Side-chain swaps in a nanobody designed against the ribonuclease P protein component

The target is the ribonuclease P protein component from Lentisphaerota.

Target sequence: MGSGTSGHAGGSGRAFGRESRLRNRHQMDEMRTSGLKGTGRYCVVIVNKTPPDNQRRAAFLISRRYSLLAVERNRARRLFREVYRLLYDFLPPCWLLFIPRQRMKGAKLADIYAEVLLLCGRAGLVISGAVGGGADLSPSL

Starting nanobody sequence: DVQLQESGGGLVQAGGSLRLSCAASGSIDDFIIIGWWRQAPGKEREFVARILLATDIYLADSVKGRFTISIDSAENTLALQMNRLKPEDTAVYYCFAVLRGNYWGQGTQVTVSS

All structures and binding changes described here are computational predictions, not experimental observations.

The first design carries Asp56Asn in binder CDR2 (numbering is sequential along each chain), where the aspartate has no stable contact with the target. In this variant, binding is predicted to be stronger than in the starting nanobody. Asn56 only grazes target Ala135, Asp136 and Leu141, so the gain may come from removing a negative charge near Asp136. Binder Trp37 also loses its contact with target Ser128. This design becomes the parent sequence, the best so far, on which swaps are made until another outperforms it.

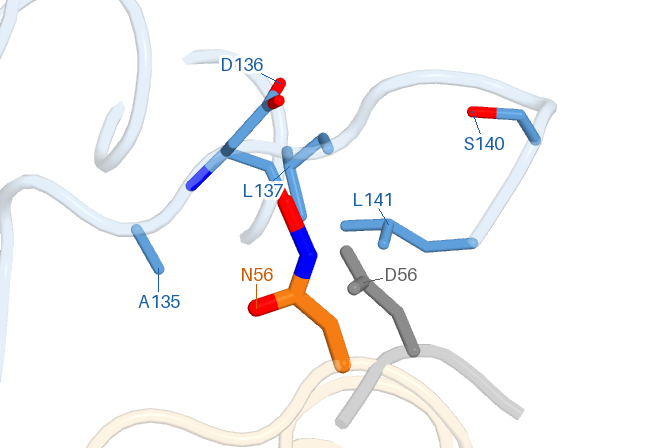
Asp56Asn is shown near target Ala135, Asp136 and Leu141, with the old side chain gray, the new one orange and target residues blue. Here and below, any dashes link polar atoms that lie close in one sampled model; the discussion ignores those that don't recur across predictions.

Leu52Val changes a CDR2 leucine that rests against target Ala114, Leu117 and Leu137. The swap is predicted to weaken binding greatly. No reliable binding pose emerges, possibly because the shorter valine cannot reach the nonpolar surface that leucine covers.

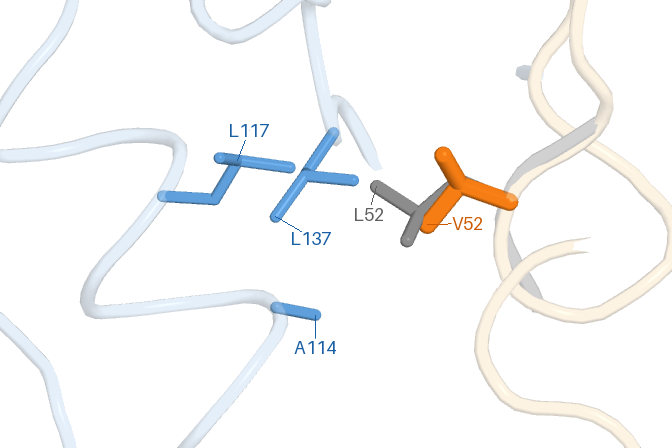
Leu52Val is overlaid on the parent pose beside target Ala114, Leu117 and Leu137.

Leu53Phe alters the neighboring CDR2 leucine, which lies against Ala110 and Ala114 on a target helix. If tested, it should come out far behind the parent sequence. The binder cannot be placed with confidence. These alanines, a helical turn apart, probably offer a shallow site that fits leucine better than a rigid aromatic ring.

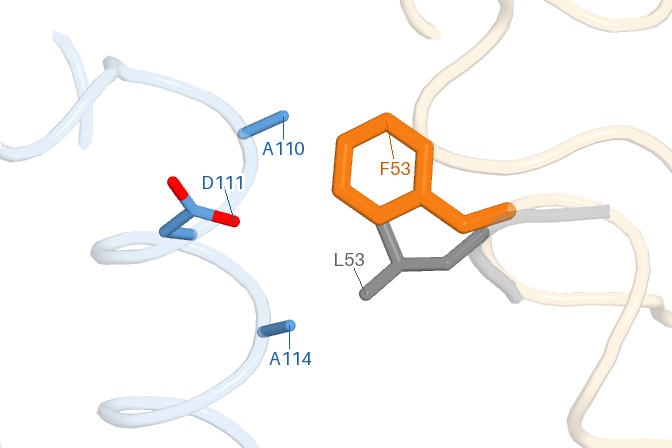
Leu53Phe is overlaid on the parent pose beside target Ala110, Asp111 and Ala114.

Leu52Thr returns to the binder leucine that contacts target Ala114, Leu117 and Leu137. If the binder takes on this swap, its engagement with the target will likely be severely impaired. The resulting pose is uncertain. Threonine shares valine's short, branched shape, suggesting that lost reach matters here even apart from the added hydroxyl.

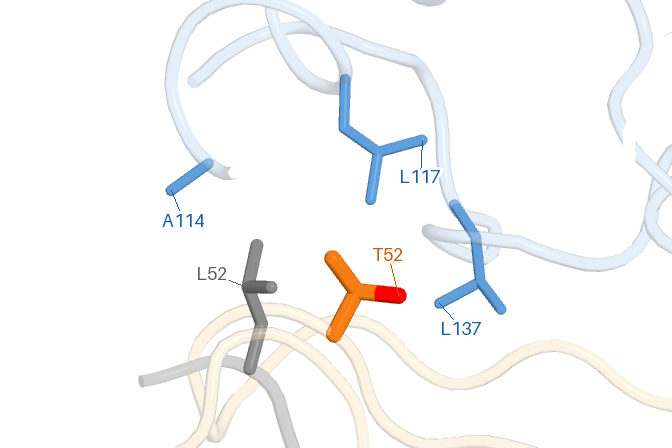
Leu52Thr is shown with target Ala114, Leu117 and Leu137.

Ile33Leu/Arg100Asp changes a CDR1 isoleucine that touches target Tyr113 and a CDR3 arginine whose backbone hydrogen-bonds to target Arg85. The combined change is predicted to help binding. Both contacts persist in a shifted pose, while binder Ile32 gains contact with target Leu109 and binder Leu52 with target Tyr113. Aspartate may suit the positive charge of Arg85, and leucine may let the loops settle better on the helix, but neither swap can be credited separately. Both join Asp56Asn in the parent sequence.

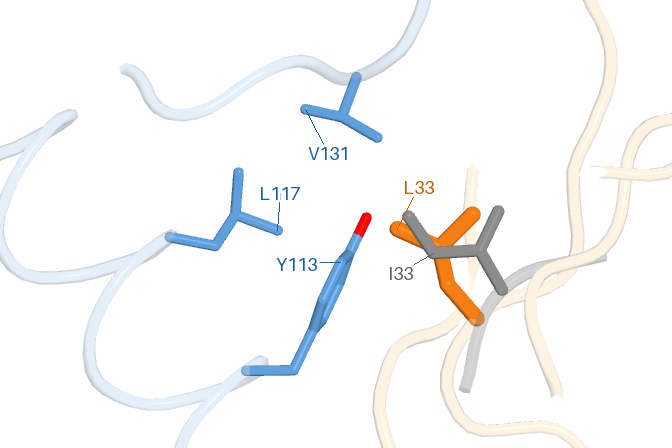
Ile33Leu is shown with target Tyr113, Leu117 and Val131.

Leu33Met/Leu99Asp replaces the CDR1 leucine against target Tyr113 and a CDR3 leucine that brushes target Leu86 and Leu109. The modeled complex suggests that the pair loosens binding relative to the parent sequence. The pose moves, Met33 only skims target Tyr113 and Leu117, and Asp99 stays marginally in touch with the same leucines. Poorer packing on Tyr113 or a charge beside nonpolar residues could each be responsible.

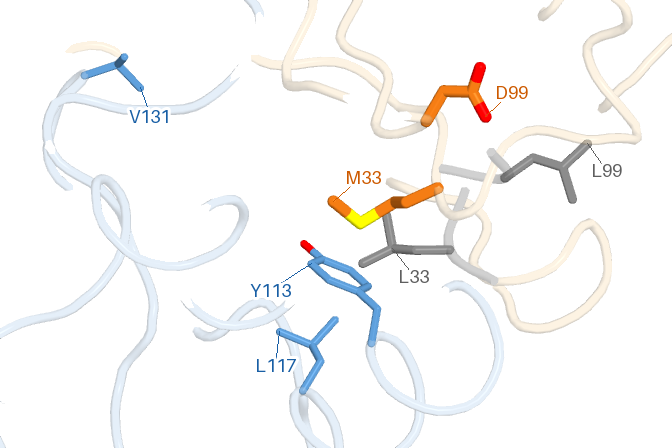
Leu33Met/Leu99Asp is shown with target Tyr113, Leu117 and Val131.

Asn102Asp alters a CDR3 asparagine that hydrogen-bonds to the backbone of target Leu86. In this variant, predicted binding is far weaker than in the parent sequence. No dependable pose is found. Aspartate has nearly the same shape but lacks the amide hydrogens, so it probably cannot satisfy a backbone carbonyl as asparagine can.

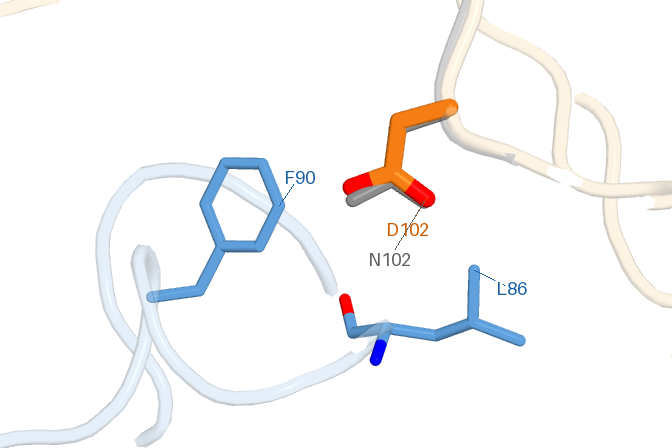
Asn102Asp is overlaid on the parent pose beside target Leu86 and Phe90.

Leu53Pro/Leu99Gly replaces the CDR2 leucine on target Ala110 and Ala114 and the CDR3 leucine loosely adjoining target Leu86 and Leu109. The pair is computed to weaken binding sharply. The complex has no well-defined arrangement. Proline constrains the backbone, glycine frees it, and both remove nonpolar surface, so either could disturb its loop.

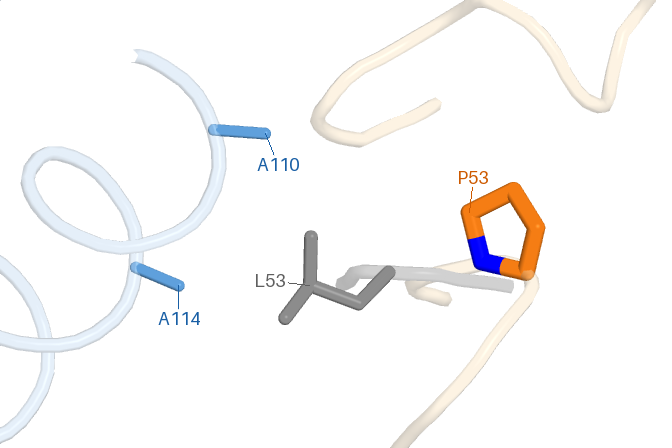
Leu53Pro is overlaid on the parent pose beside target Ala110 and Ala114.

Val98Ile/Asn102His changes two CDR3 residues, the valine against target Leu86 and Tyr113 and the asparagine bonded to the Leu86 backbone. If tested, this design should fall far behind the parent sequence. Ile98 keeps the valine's partners, His102 retains the hydrogen bond and leans on target Leu86 and Phe90, and binder Arg50 gains a hydrogen bond to the backbone of target Leu137. However, the pose shifts, and binder Ile32 loses target Leu109 while binder Leu33 and Leu52 lose target Tyr113. Added bulk from either swap may lever the other loops away from the helix.

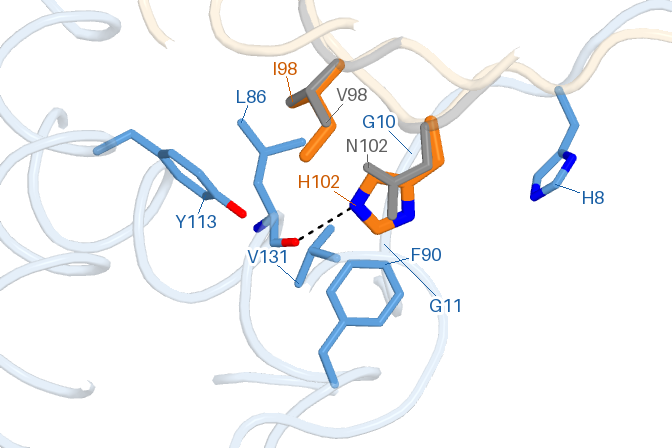
Val98Ile/Asn102His is shown near target Leu86, Phe90 and Tyr113, with the parent overlaid on the new pose.

Arg50Tyr/Leu53Phe changes a CDR2 arginine at the edge of target Leu117 and Leu118, along with the leucine on target Ala110 and Ala114. With these swaps, engagement will likely be greatly impaired. No trustworthy pose results. Leu53Phe alone is strongly unfavorable in the earlier parent and may suffice to explain this, leaving the effect of Tyr50 unknown.

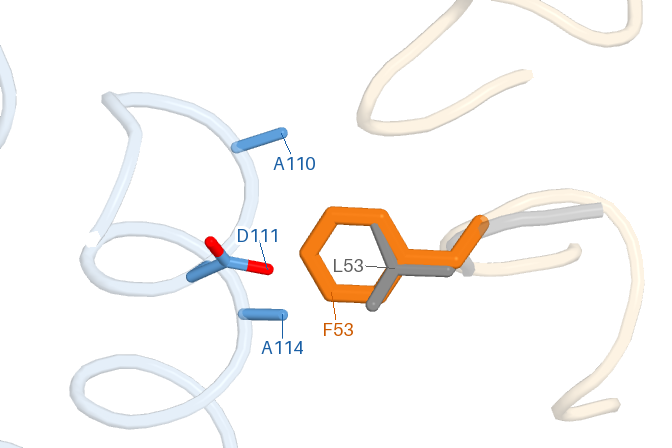
Leu53Phe is overlaid on the parent pose near target Ala110, Asp111 and Ala114.

Asn102Met again replaces the CDR3 side chain bonded to the backbone of target Leu86. The change is predicted to hurt binding badly. The binder's placement is unresolved. Methionine is uncharged but cannot donate a hydrogen bond from its side chain, suggesting that charge is not the only difficulty with aspartate here.

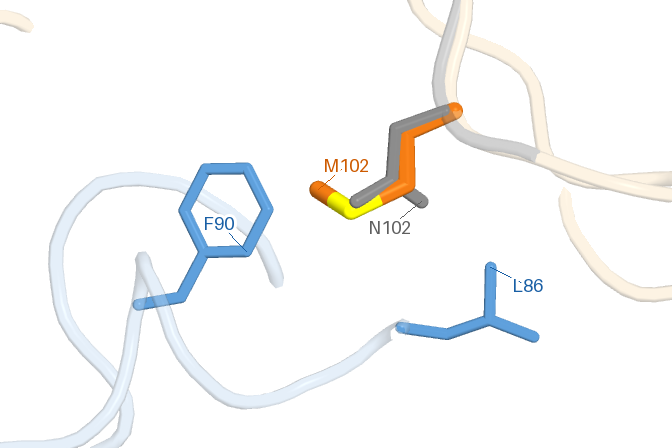
Asn102Met is overlaid on the parent pose beside target Leu86 and Phe90.

Tyr58Ser replaces a CDR2 tyrosine that lies against Asp136 in a target loop. The modeled complex suggests that the swap leaves binding about unchanged. The pose shifts and Ser58 makes no lasting contact, implying that the ring contributes little. The parent sequence keeps Tyr58.

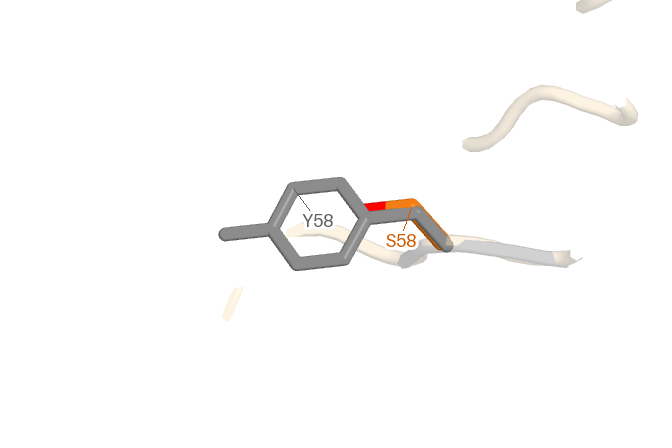
Tyr58Ser is shown with the parent overlaid on the new pose and no target residue near enough to draw.

Leu53Tyr/Tyr58Arg alters the CDR2 leucine on target Ala110 and Ala114 and the tyrosine on target Asp136. In this variant, binding is expected to be much weaker than in the parent sequence. No convincing pose is obtained. Given the result for phenylalanine at position 53, Tyr53 is the likelier cause, although Arg58 is not assessed alone.

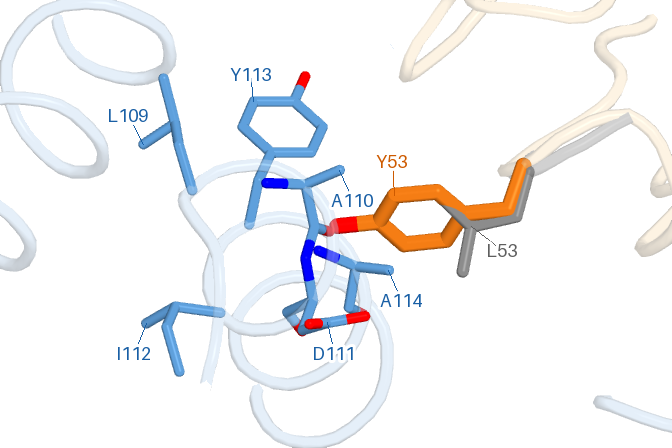
Leu53Tyr is overlaid on the parent pose beside target residues Leu109 through Ala114.

Phe96Lys replaces the CDR3 ring that meets target Phe90. The swap is predicted to weaken binding drastically. The new contacts cannot be assigned reliably, but lysine presumably gives up aromatic packing and brings a charge into a nonpolar site.

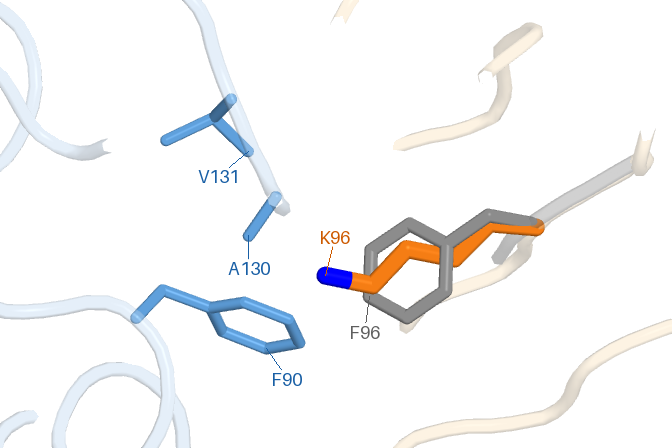
Phe96Lys is overlaid on the parent pose beside target Phe90, Ala130 and Val131.

Asn56Phe changes a CDR2 residue that has no persistent target contact in the current parent sequence. If the binder takes on this swap, its engagement will likely be impaired. The pose shifts and Phe56 only brushes target Leu141. The contacts do not clearly explain the loss, though the ring appears to find little surface to cover.

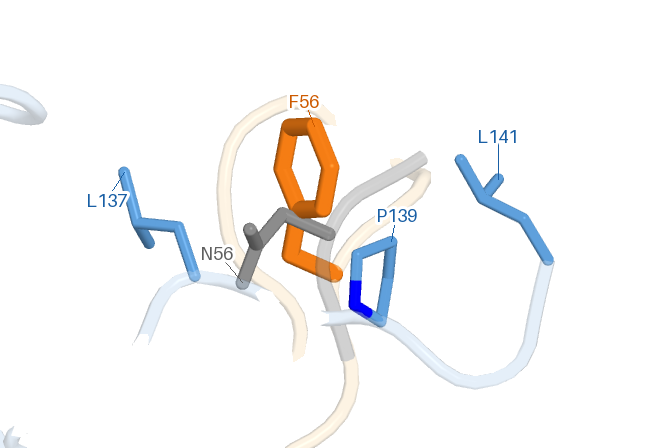
Asn56Phe is shown with target Leu137, Pro139 and Leu141.

Asn102Tyr puts an aromatic residue at the CDR3 position bonded to the backbone of target Leu86. The change is computed to hurt binding severely. No clear pose emerges. Tyrosine can donate a hydrogen bond, but its hydroxyl probably lies too far out to stand in for the compact amide.

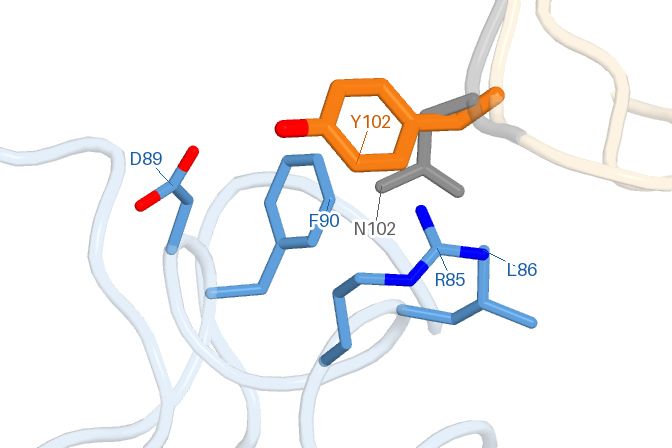
Asn102Tyr is overlaid on the parent pose beside target Arg85, Leu86, Asp89 and Phe90.

Phe96Tyr adds a hydroxyl to the CDR3 ring against target Phe90. The modeled complex suggests that this greatly loosens binding relative to the parent sequence. Tyr96 still meets Phe90 in a shifted pose, so the contacts alone do not account for the loss. As with lysine, the site may resist burying a polar group.

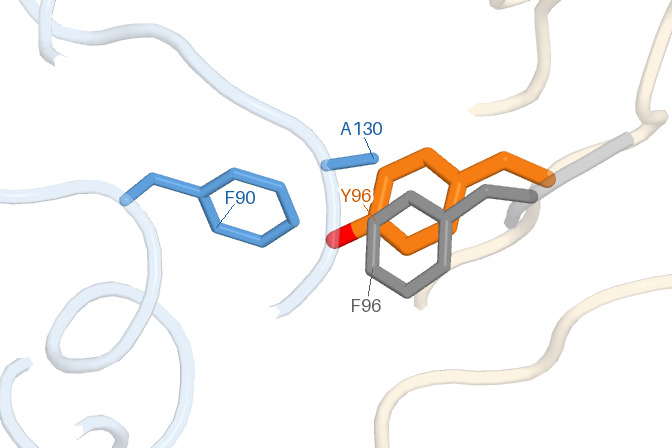
Phe96Tyr is shown with target Phe90 and Ala130.

Leu52Trp changes the CDR2 leucine that now sits among target Tyr113, Ala114, Leu117 and Leu118. The swap is predicted to weaken binding greatly. The binder finds no reliable orientation, perhaps because the indole is too large. Together with valine and threonine, this points to a site closely matched to leucine.

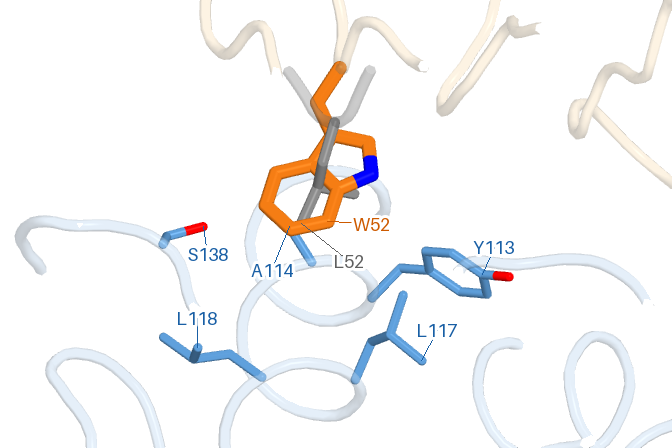
Leu52Trp is shown with target Tyr113, Ala114, Leu117 and Leu118.

The best design overall is Ile33Leu/Asp56Asn/Arg100Asp. It is predicted to bind far better than the starting nanobody, and its interface is modeled with confidence.

Final nanobody sequence: DVQLQESGGGLVQAGGSLRLSCAASGSIDDFILIGWWRQAPGKEREFVARILLATNIYLADSVKGRFTISIDSAENTLALQMNRLKPEDTAVYYCFAVLDGNYWGQGTQVTVSS

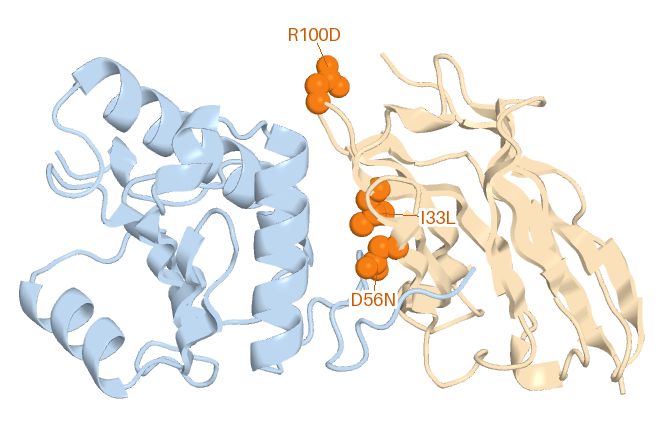
The whole final complex is shown with the target pale blue, the binder pale orange and the side chains that differ from the start as orange spheres.

The predictions favor a binder that covers the target's helical surface with closely fitted nonpolar side chains. Binder Ile32, Leu33, Leu52 and Leu53 cover the face formed by target Leu109, Ala110, Tyr113, Ala114, Leu117 and Leu118, with leucine preferred over every alternative tried at positions 52 and 53. Binder Val98 bridges target Tyr113 and Leu86, while binder Phe96 and Trp104 meet target Phe90. Binder position 102 favors asparagine, a compact hydrogen-bond donor to the Leu86 backbone. In the binder framework, Trp37 and Phe47 contact the target loop from Ala130 to Gly132, although no swap probes their importance.

The predicted gains come from designs that preserve this core and adjust the charges around it: a neutral amide at binder position 56 and, together with Leu33, an aspartate at position 100 near target Arg85. Binder Tyr58 appears dispensable. The predictions argue against short branched residues or tryptophan at binder position 52, aromatic rings at 53 and 56, polar groups at 96, and replacing Asn102. They also disfavor enlarging positions 98 and 102 together, which adds local contacts but costs packing on target Leu109 and Tyr113.